# Shaping an antibody against a CpcD-like protein

The target is a CpcD-like domain-containing protein from the cyanobacterial order Nostocales, and the sequence may cover just one domain.

Target: MTYLQALAEFFAWTFPWWGVCHLSFEPSSRTIYIHCQTPGRREAILKNATAIANLDIGVDRFIIIQPGYSDITIPHISRNTSF

Starting antibody Fv: VH: QVQLQQSGPGLVKPSGTLSLTCAVSGASISSIGNLSWVRQSPGRGLEWIGGIGSNGNTEYSPSLKSRVTMSVDQPKNQFSLHLTSVTAADTAVYYCARRSYPSEYWGQGTLVTVSS VL: DIQLTQSPSSLSVSVGDRVTITCRASQAIGKKLAWYQQKPGKAPKLLLYAASRLGSGVPSRFSGSGSGTDFTLTISSLQPEDFATYYCQHYSSLMFFGGGTKVEIK

Co-folded model of the target and the binder:
């Protein structure tokens, strides 16, 4: 099971009302991009920013992208991450 | 271990309000996951009523949305269901559940009867 | 809303039988499907999530397959404790259950 597949399964299980969000990973910046298709999805993800910031999955940040809206950066803050 | 303990009256008069509470032990309801209510009647099987995220955001089944509210009491580590204007069709066993990837925990169930 | 149709609605089977239950979604849901087992007087118990992943403590005789709209739960060799009602549930945008499949002793 790939890293992004596991993350997508986690989001689908944990936040079912978000619907479909496309995920991508940029290894050089250790960033996960969450691509939202509707404004409601973006707001729902933003309201869970603390939970997302605490995800222990080995990345430095999450960036929420929606065409027509400013990007939102959620830095990783979990102390349980080991590198 | 995570446990969900339900409480609330098992008898409600027609046109009244059904109110149930689910107390969570062994985990904080503020931690990542979602909280939901599901009901089951003999003729209808399992029916999702709605859910509430750790941040308080709610989503309700479209068929019940006009009559249902859910809330979280973070200090008490509890979440609640309110269903208004009940009829005999709302007689069911009501379950609370907590989804925490990759797991899910269920309450014991509460039979609520709507009767005069 | 995405509807789930389970078939069959009931099965009469014997211990040791291979049991197959299907669940069909009215729209594509990827692999966002769970299976539950429920015995009389008990809360549902999670068997499978993400179409094919075993829940905690679930015996390996339970397996799931499918993606998109067509999903299958299989019990490779039915045990006495497996007589129960089985439900599928999608979690693609909301969380809705199928109508259930009762597996009963022949």
């Amino acid at each position: 099971m790939t890293y992004l597949q596991a993350l997508a399964e986690f989001f689908a299980w944990t936040f079912p009302w978000w619907g479909v969000c496309h995920l991508s990973f940029e290894p050089s910046s250790r960033t996960i991009y969450i691509h939202c298709q509707t404004p409601g999805r973006r707001e729902a993800i933003l309201k869970n920013a603390t939970a997302i910031a605490n995800l222990d999955i080995g990345v430095d940040r999450f960036i929420i992208i929606q065409p027509g809206y400013s990007d939102i950066t959620i830095p990783h803050i979990s102390r349980n991450t080991s590198f | 271990q995570v446990q969900l303990q339900q409480s609330g009256p098992g008898l409600v008069k027609p046109s009244g309000t059904l109110s149930l509470t689910c107390a969570v032990s062994g985990a904080s309801i503020s931690s990542i996951g979602n909280l939901s209510w599901v009901r089951q009647s003999p003729g209808r099987g399992l029916e999702w009523i709605g859910g509430i995220g750790s941040n308080g955001n709610t989503e309700y089944s479209p068929s019940l949305k006009s009559r249902v509210t859910m809330s979280v009491d973070q200090p008490k580590n509890q979440f609640s269901l309110h269903l208004t204007s009940v009829t005999a069709a709302d007689t069911a066993v009501y379950y609370c559940a907590r989804r925490s990837y990759p797991s899910e925990y269920w309450g014991q169930g509460t039979l609520v009867t709507v009767s005069s | 809303d995405i509807q789930l149709t389970q078939s069959p609605s009931s099965l009469s089977v014997s211990v040791g039988d291979r049991v197959t239950i299907t669940c069909r979604a009215s729209q594509a849901i990827g692999k966002k499907l769970a299976w539950y087992q429920q015995k009389p007087g008990k809360a549902p118990k999670l068997l499978l999530y993400a179409a094919s992943r075993l829940g905690s403590g679930v015996p390996s005789r339970f397996s799931g397959s499918g993606s998109g709209t067509d999903f299958t739960l299989t019990i490779s060799s039915l045990q006495p404790e497996d007589f129960a009602t089985y439900y599928c549930q999608h979690y693609s945008s909301l969380m809705f259950f199928g109508g259930g499949t009762k597996v009963e002793i022949k």

The site spans a helix carrying Glu9, Phe10 and Trp13, the loop from Phe15 to Val20, and a helical stretch from Lys47 to Ala51. Antibody residues are marked HC (heavy chain) or LC (light chain); unmarked residues are the target's. Numbering runs sequentially along each chain.

All structures and effects here are computed predictions, so real binding may differ. Each design is compared with the working design, the best so far.

## Around Trp13 and the adjoining loop

The first design changes LC Ser93 to Leu in CDR-L3, and computed binding goes down. The serine only grazes Pro16. The variant cannot be placed reliably on the target, so the cause is unclear.

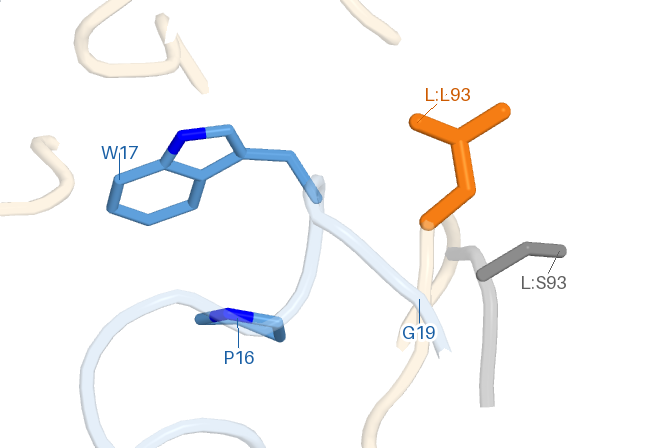
LC Ser93 to Leu near Pro16, Trp17 and Gly19, with the old side chain gray, the new one orange and target residues blue. Here and below, any dashes link polar atoms that lie close in one sampled model; the text follows the consensus of the predictions, so the two can differ.

With HC Arg99 to Glu in CDR-H3, the modelled interaction gets weaker. The arginine rests against Trp13, and a long, positive side chain generally suits an electron-rich indole ring. Glutamate is shorter and negative, which may explain the loss, though its placement is uncertain.

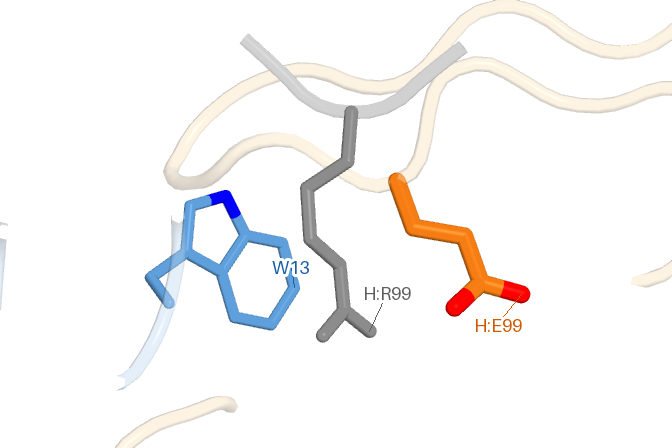
HC Arg99 to Glu beside Trp13, overlaid on the working design's pose.

Changing HC Gly51 to Asn in CDR-H2 leaves computed binding about level. The glycine just brushes Trp17, whereas asparagine reaches Pro16. LC Ala34 gains contact with Trp13, but HC Asn34 loses Trp17, so the changes may cancel. The working design keeps glycine.

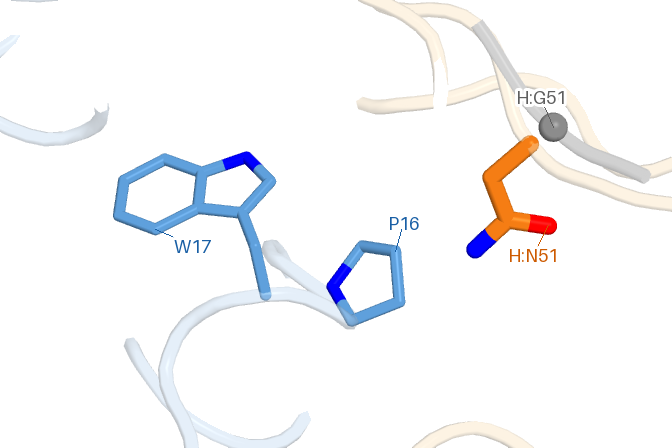
HC Gly51 to Asn near Pro16 and Trp17.

LC Tyr91 to Ala in CDR-L3 weakens the modelled interaction. The tyrosine covers Ala12 and Trp13, a surface that a methyl group probably cannot span. No dependable pose emerges to confirm this.

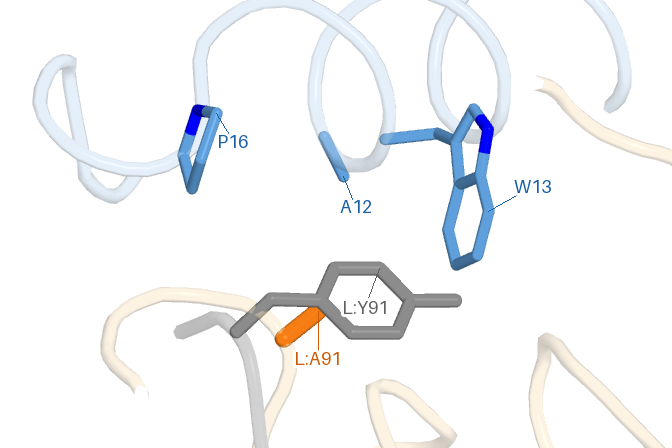
LC Tyr91 to Ala near Ala12, Trp13 and Pro16, overlaid on the working design's pose.

The next design combines HC Gly53 to Met, HC Arg99 to Phe and HC Ser100 to Val, and computed binding falls. Originally the glycine skims Trp17, the arginine lies against Trp13 and the serine grazes that ring. All three become hydrophobic, but with the pose unresolved, none can be singled out.

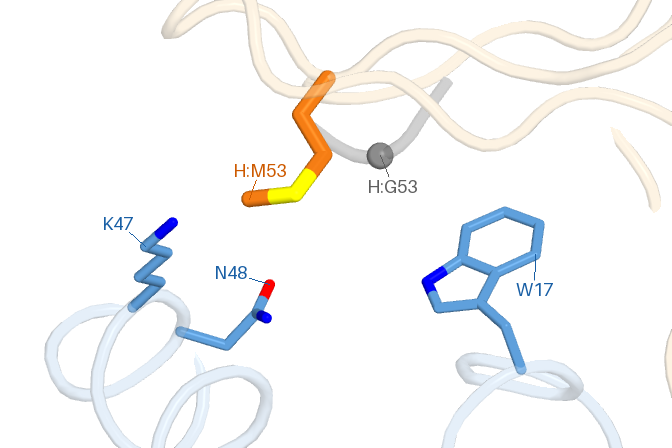
HC Gly53 to Met near Trp17, Lys47 and Asn48, overlaid on the working design's pose.

Together, HC Arg99 to Leu, HC Tyr101 to Asp and LC Ser92 to Thr make the modelled interaction weaker. HC Tyr101 spans Glu9, Phe10 and Trp13, while LC Ser92 lightly meets Pro16 and Gly19. The new arrangement is uncertain, but aspartate could be repelled by Glu9, and Trp13 loses its arginine partner.

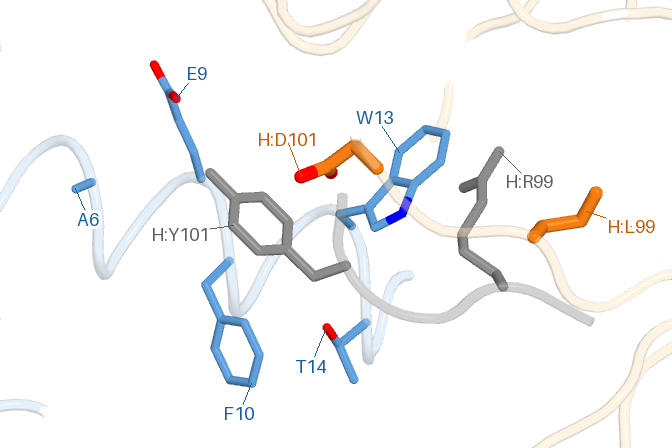
HC Tyr101 to Asp and HC Arg99 to Leu near Glu9, Phe10 and Trp13, overlaid on the working design's pose.

Computed binding goes down with HC Gly33 to Arg, HC Gly51 to Tyr and HC Ser100 to Thr. The original residues make only glancing contact with Thr14, Trp17 and Trp13, respectively. Two bulky replacements for glycine might crowd the interface, although no trustworthy pose shows this.

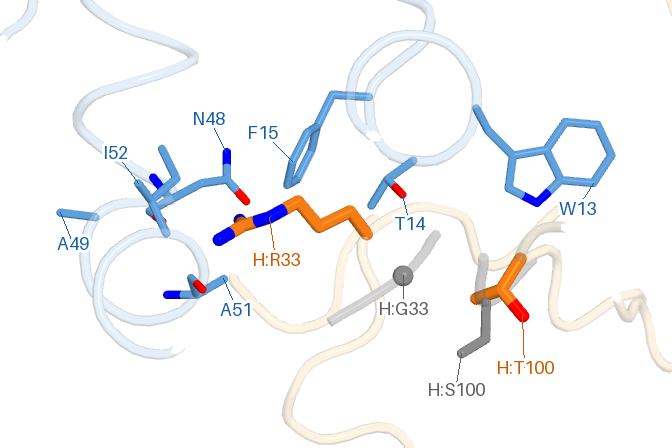
HC Gly33 to Arg and HC Ser100 to Thr near Trp13, Thr14 and Phe15, overlaid on the working design's pose.

## The helix face from Glu9 to Trp13

LC Lys32 to Tyr in CDR-L1 makes the modelled interaction stronger. Both side chains contact Ala12, so no new partner explains the gain. A flat ring may cover this small nonpolar patch better than a flexible, charged lysine. This becomes the working design.

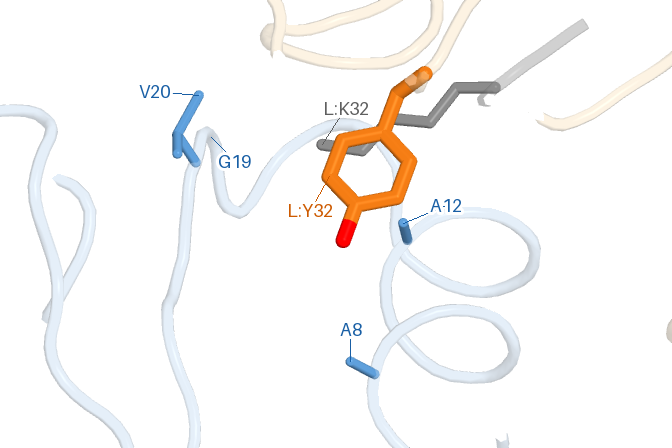
LC Lys32 to Tyr near Ala8, Ala12 and Val20.

With HC Arg99 to Val, computed binding drops sharply. In the working design, the arginine both leans on Trp13 and hydrogen-bonds to its backbone. The variant's position is uncertain, but valine lacks the reach and the polar tip. Every replacement tried here gives up arginine's positive, hydrogen-donating group, which suggests that it matters.

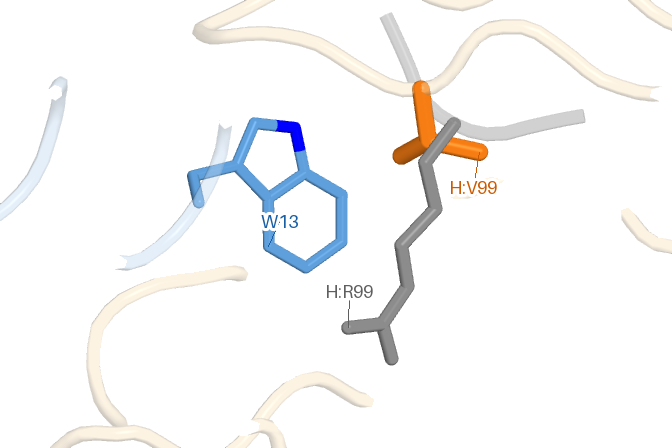
HC Arg99 to Val beside Trp13.

Combining HC Glu59 to Asp, HC Pro102 to Ala and LC Ser92 to Pro makes the modelled interaction much weaker. The glutamate contacts Trp17 and forms a salt bridge with Lys47, HC Pro102 grazes Trp13, and the serine's backbone hydrogen-bonds to Gly19's. Aspartate may fall short, and a new proline could distort CDR-L3, but no reliable pose separates these possibilities.

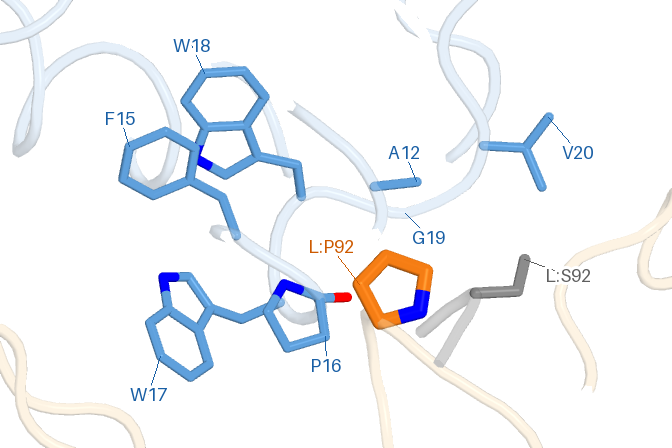
LC Ser92 to Pro near Pro16, Gly19 and Val20, overlaid on the working design's pose.

HC Tyr101 to Arg in CDR-H3 sends computed binding far down. Tyrosine hydrogen-bonds to Glu9 and lies against Glu9, Phe10 and Trp13; arginine retains only Phe10. LC Tyr91 picks up Pro16, but the backbone of HC Ser103 loses its hydrogen bond to Trp13. A positive charge near Glu9 apparently cannot replace the ring's fit.

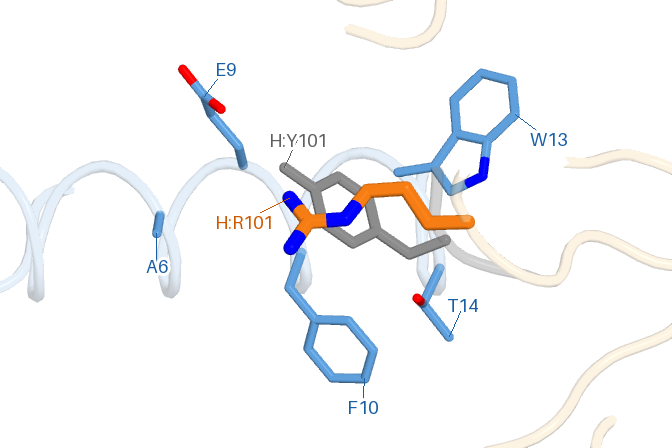
HC Tyr101 to Arg near Glu9, Phe10 and Trp13.

## The loop from Pro16 to Val20

With LC Gly30 to Tyr, LC Leu94 to Gly and LC Met95 to Trp, the modelled interaction gets much stronger. Tyrosine reaches Val20 and His22 from a position that had no consistent contact. LC Gly94 gives up leucine's contact with Trp17 but keeps the backbone hydrogen bond to Pro16. Tryptophan takes over methionine's contact with Pro16, and prolines often sit well against aromatic rings.

New backbone hydrogen bonds link LC Ser93 to Pro16 and HC Thr58 to Lys47, while HC Glu104 loses Trp13. The substitutions cannot be credited separately, and all three enter the working design.

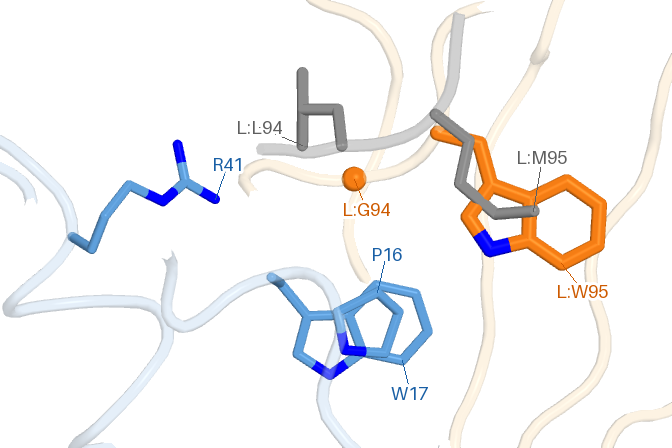
LC Leu94 to Gly and LC Met95 to Trp near Pro16, Trp17 and Arg41.

Computed binding goes down steeply with LC Tyr30 to Val, LC Tyr49 to Phe and LC Ala50 to Val. LC Val30 keeps Val20 but misses His22, while the other two positions still meet Trp13 and Glu9, respectively. LC Tyr32 gains Glu9. However, HC Trp48 loses Trp17, HC Thr58 its bond to Lys47, and HC Glu59 a salt bridge with Arg41. These scattered losses suggest that the whole antibody shifts.

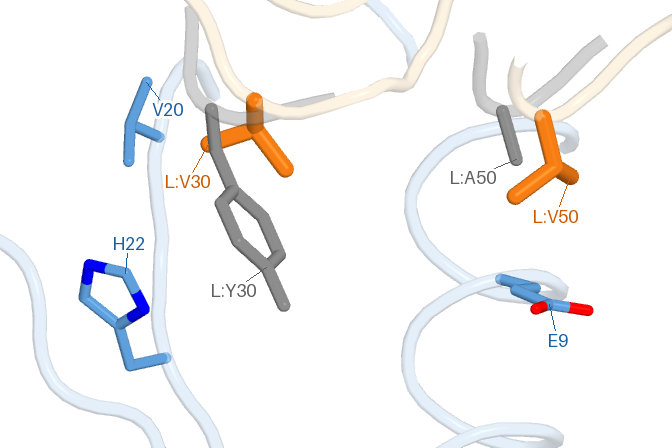
LC Tyr30 to Val and LC Ala50 to Val near Glu9, Val20 and His22.

HC Asn34 to Met in CDR-H1 weakens the modelled interaction. Asparagine contacts Trp17 and hydrogen-bonds to the backbone of Trp13 and Thr14. Methionine touches Pro16 and Trp17 but cannot supply those bonds. Other contacts reshuffle, with HC Ile32 trading Thr14 for Ala51 and LC Tyr30 losing His22. Polar anchoring seems worth more here than extra nonpolar contact.

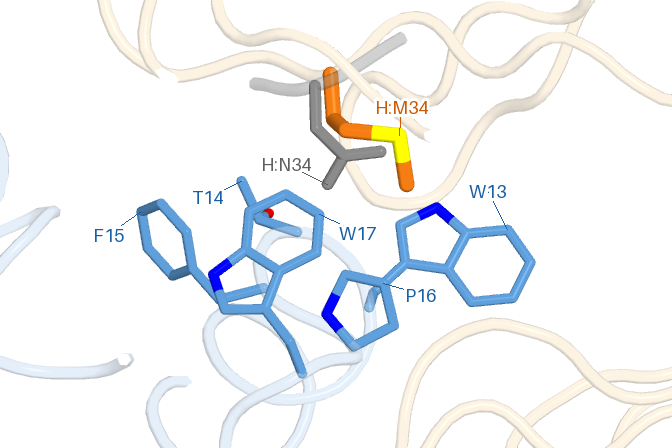
HC Asn34 to Met beside the stretch from Trp13 to Trp17.

## From Lys47 to Ala51 and across the site

The combination of HC Asn55 to Asp, HC Ser100 to Glu and LC Tyr32 to Trp raises computed binding. Where asparagine only skimmed Lys47, Asn48 and Ala51, aspartate settles against Asn48, Thr50 and Ala51, hydrogen-bonding to the Ala51 backbone. Carboxylates are good acceptors for exposed backbone amides. The larger ring of LC Trp32 extends from Ala12 to Ala8 and Glu9, while HC Glu100, like serine, hardly meets Trp13.

HC Asn57 swaps a hydrogen bond to the Lys47 backbone for one to Asn48, HC Ile32 loses Phe15, and HC Trp48 loses Trp17. The aspartate and the new tryptophan are plausible contributors, though neither is tested alone. All three substitutions are carried forward.

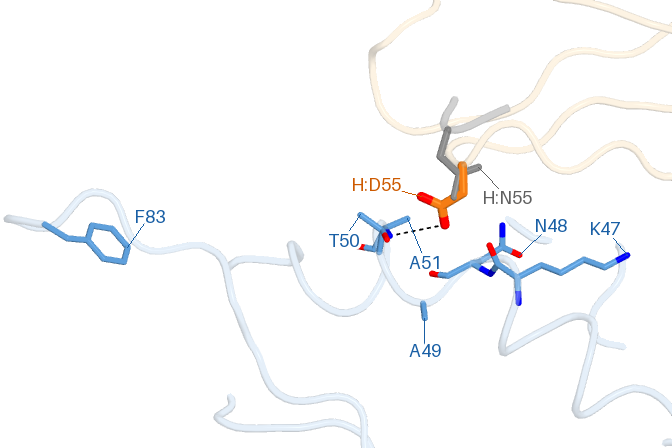
HC Asn55 to Asp beside the stretch from Lys47 to Ala51.

Next come HC Gly33 to His, HC Asp55 to Tyr and LC Tyr91 to Val, and the modelled interaction gets far weaker. This adds bulk near Thr14, replaces the carboxylate at Ala51 and removes a ring from Ala12 and Trp13. Any of these could be responsible, and the pose is too uncertain to say more.

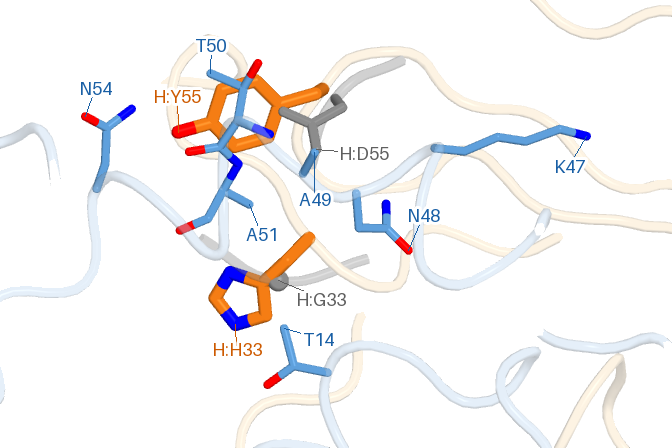
HC Asp55 to Tyr and HC Gly33 to His near Thr14, Asn48 and Ala51, overlaid on the working design's pose.

HC Asp55 to Ser, HC Tyr101 to Leu and LC Lys31 to Leu lower computed binding greatly. The lysine has no regular partner, and the variant has no dependable placement. Serine may not reproduce aspartate's hold on Ala51, while leucine lacks the ring and hydroxyl that engage Glu9, Phe10 and Trp13.

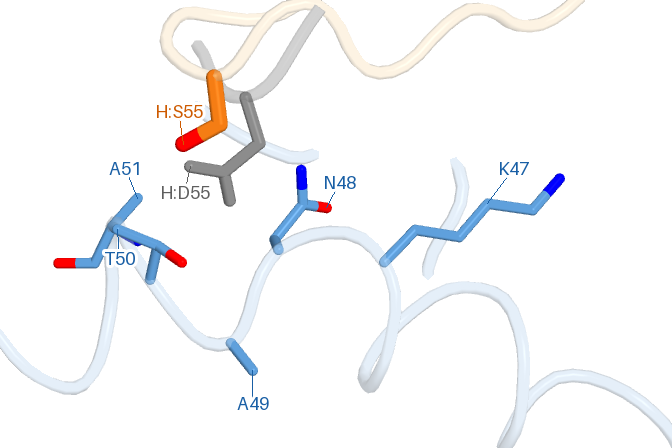
HC Asp55 to Ser beside Asn48, Thr50 and Ala51, overlaid on the working design's pose.

With HC Ile32 to Asp, LC Ile29 to Leu and LC Gly94 to Asp, the modelled interaction weakens markedly. HC Ile32 nestles against Phe10 and Thr14, whereas aspartate only brushes Thr14. LC Leu29 loses a faint contact with Val20, and LC Asp94 loses the backbone bond to Pro16. LC Lys31 gains a salt bridge with Glu9, but HC Asn34 and HC Asp55 lose their bonds to Trp13 and Ala51. Placing charges beside nonpolar surfaces may unsettle the interface.

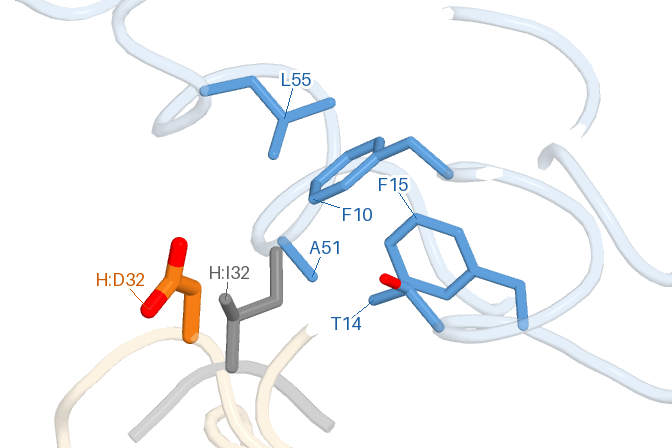
HC Ile32 to Asp near Phe10, Thr14 and Phe15.

## The whole interface

The best design carries HC Asn55 to Asp, HC Ser100 to Glu, LC Gly30 to Tyr, LC Lys32 to Trp, LC Leu94 to Gly and LC Met95 to Trp. Its computed binding is far above the starting antibody's, and its interface is modelled with confidence.

Final sequence: VH: QVQLQQSGPGLVKPSGTLSLTCAVSGASISSIGNLSWVRQSPGRGLEWIGGIGSDGNTEYSPSLKSRVTMSVDQPKNQFSLHLTSVTAADTAVYYCARREYPSEYWGQGTLVTVSS VL: DIQLTQSPSSLSVSVGDRVTITCRASQAIYKWLAWYQQKPGKAPKLLLYAASRLGSGVPSRFSGSGSGTDFTLTISSLQPEDFATYYCQHYSSGWFFGGGTKVEIK

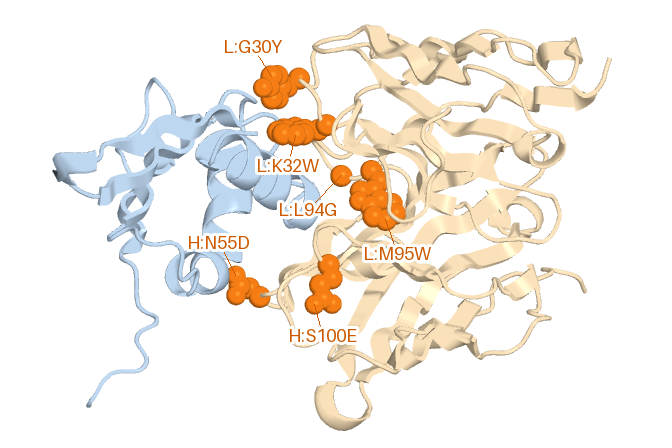
The final complex, with the target pale blue, the antibody pale orange and side chains that differ from the start as orange spheres.

The predictions favor enclosing Trp13 with arginine at HC 99 and tyrosines at HC 101 and LC 91. They also favor an aromatic ring at LC 32 over Ala12. With less certainty, since these were changed in groups, they favor rings at LC 30 against Val20 and LC 95 against Pro16, glycine at LC 94, and a hydrophobic side chain at HC 32 beside Phe10.

The preferred polar contacts often reach the target's backbone: HC Asn34 to Trp13 and Thr14, HC Asp55 to Ala51, and the backbone of LC 92 to 94 to Pro16 and Gly19. HC Glu59 adds a salt bridge with Lys47.

The predictions argue against replacing HC Arg99, removing the rings around Trp13, or putting leucine at LC 93 or methionine at HC 34. More tentatively, they discourage bulk at HC 33 and aspartate at HC 32 or LC 94.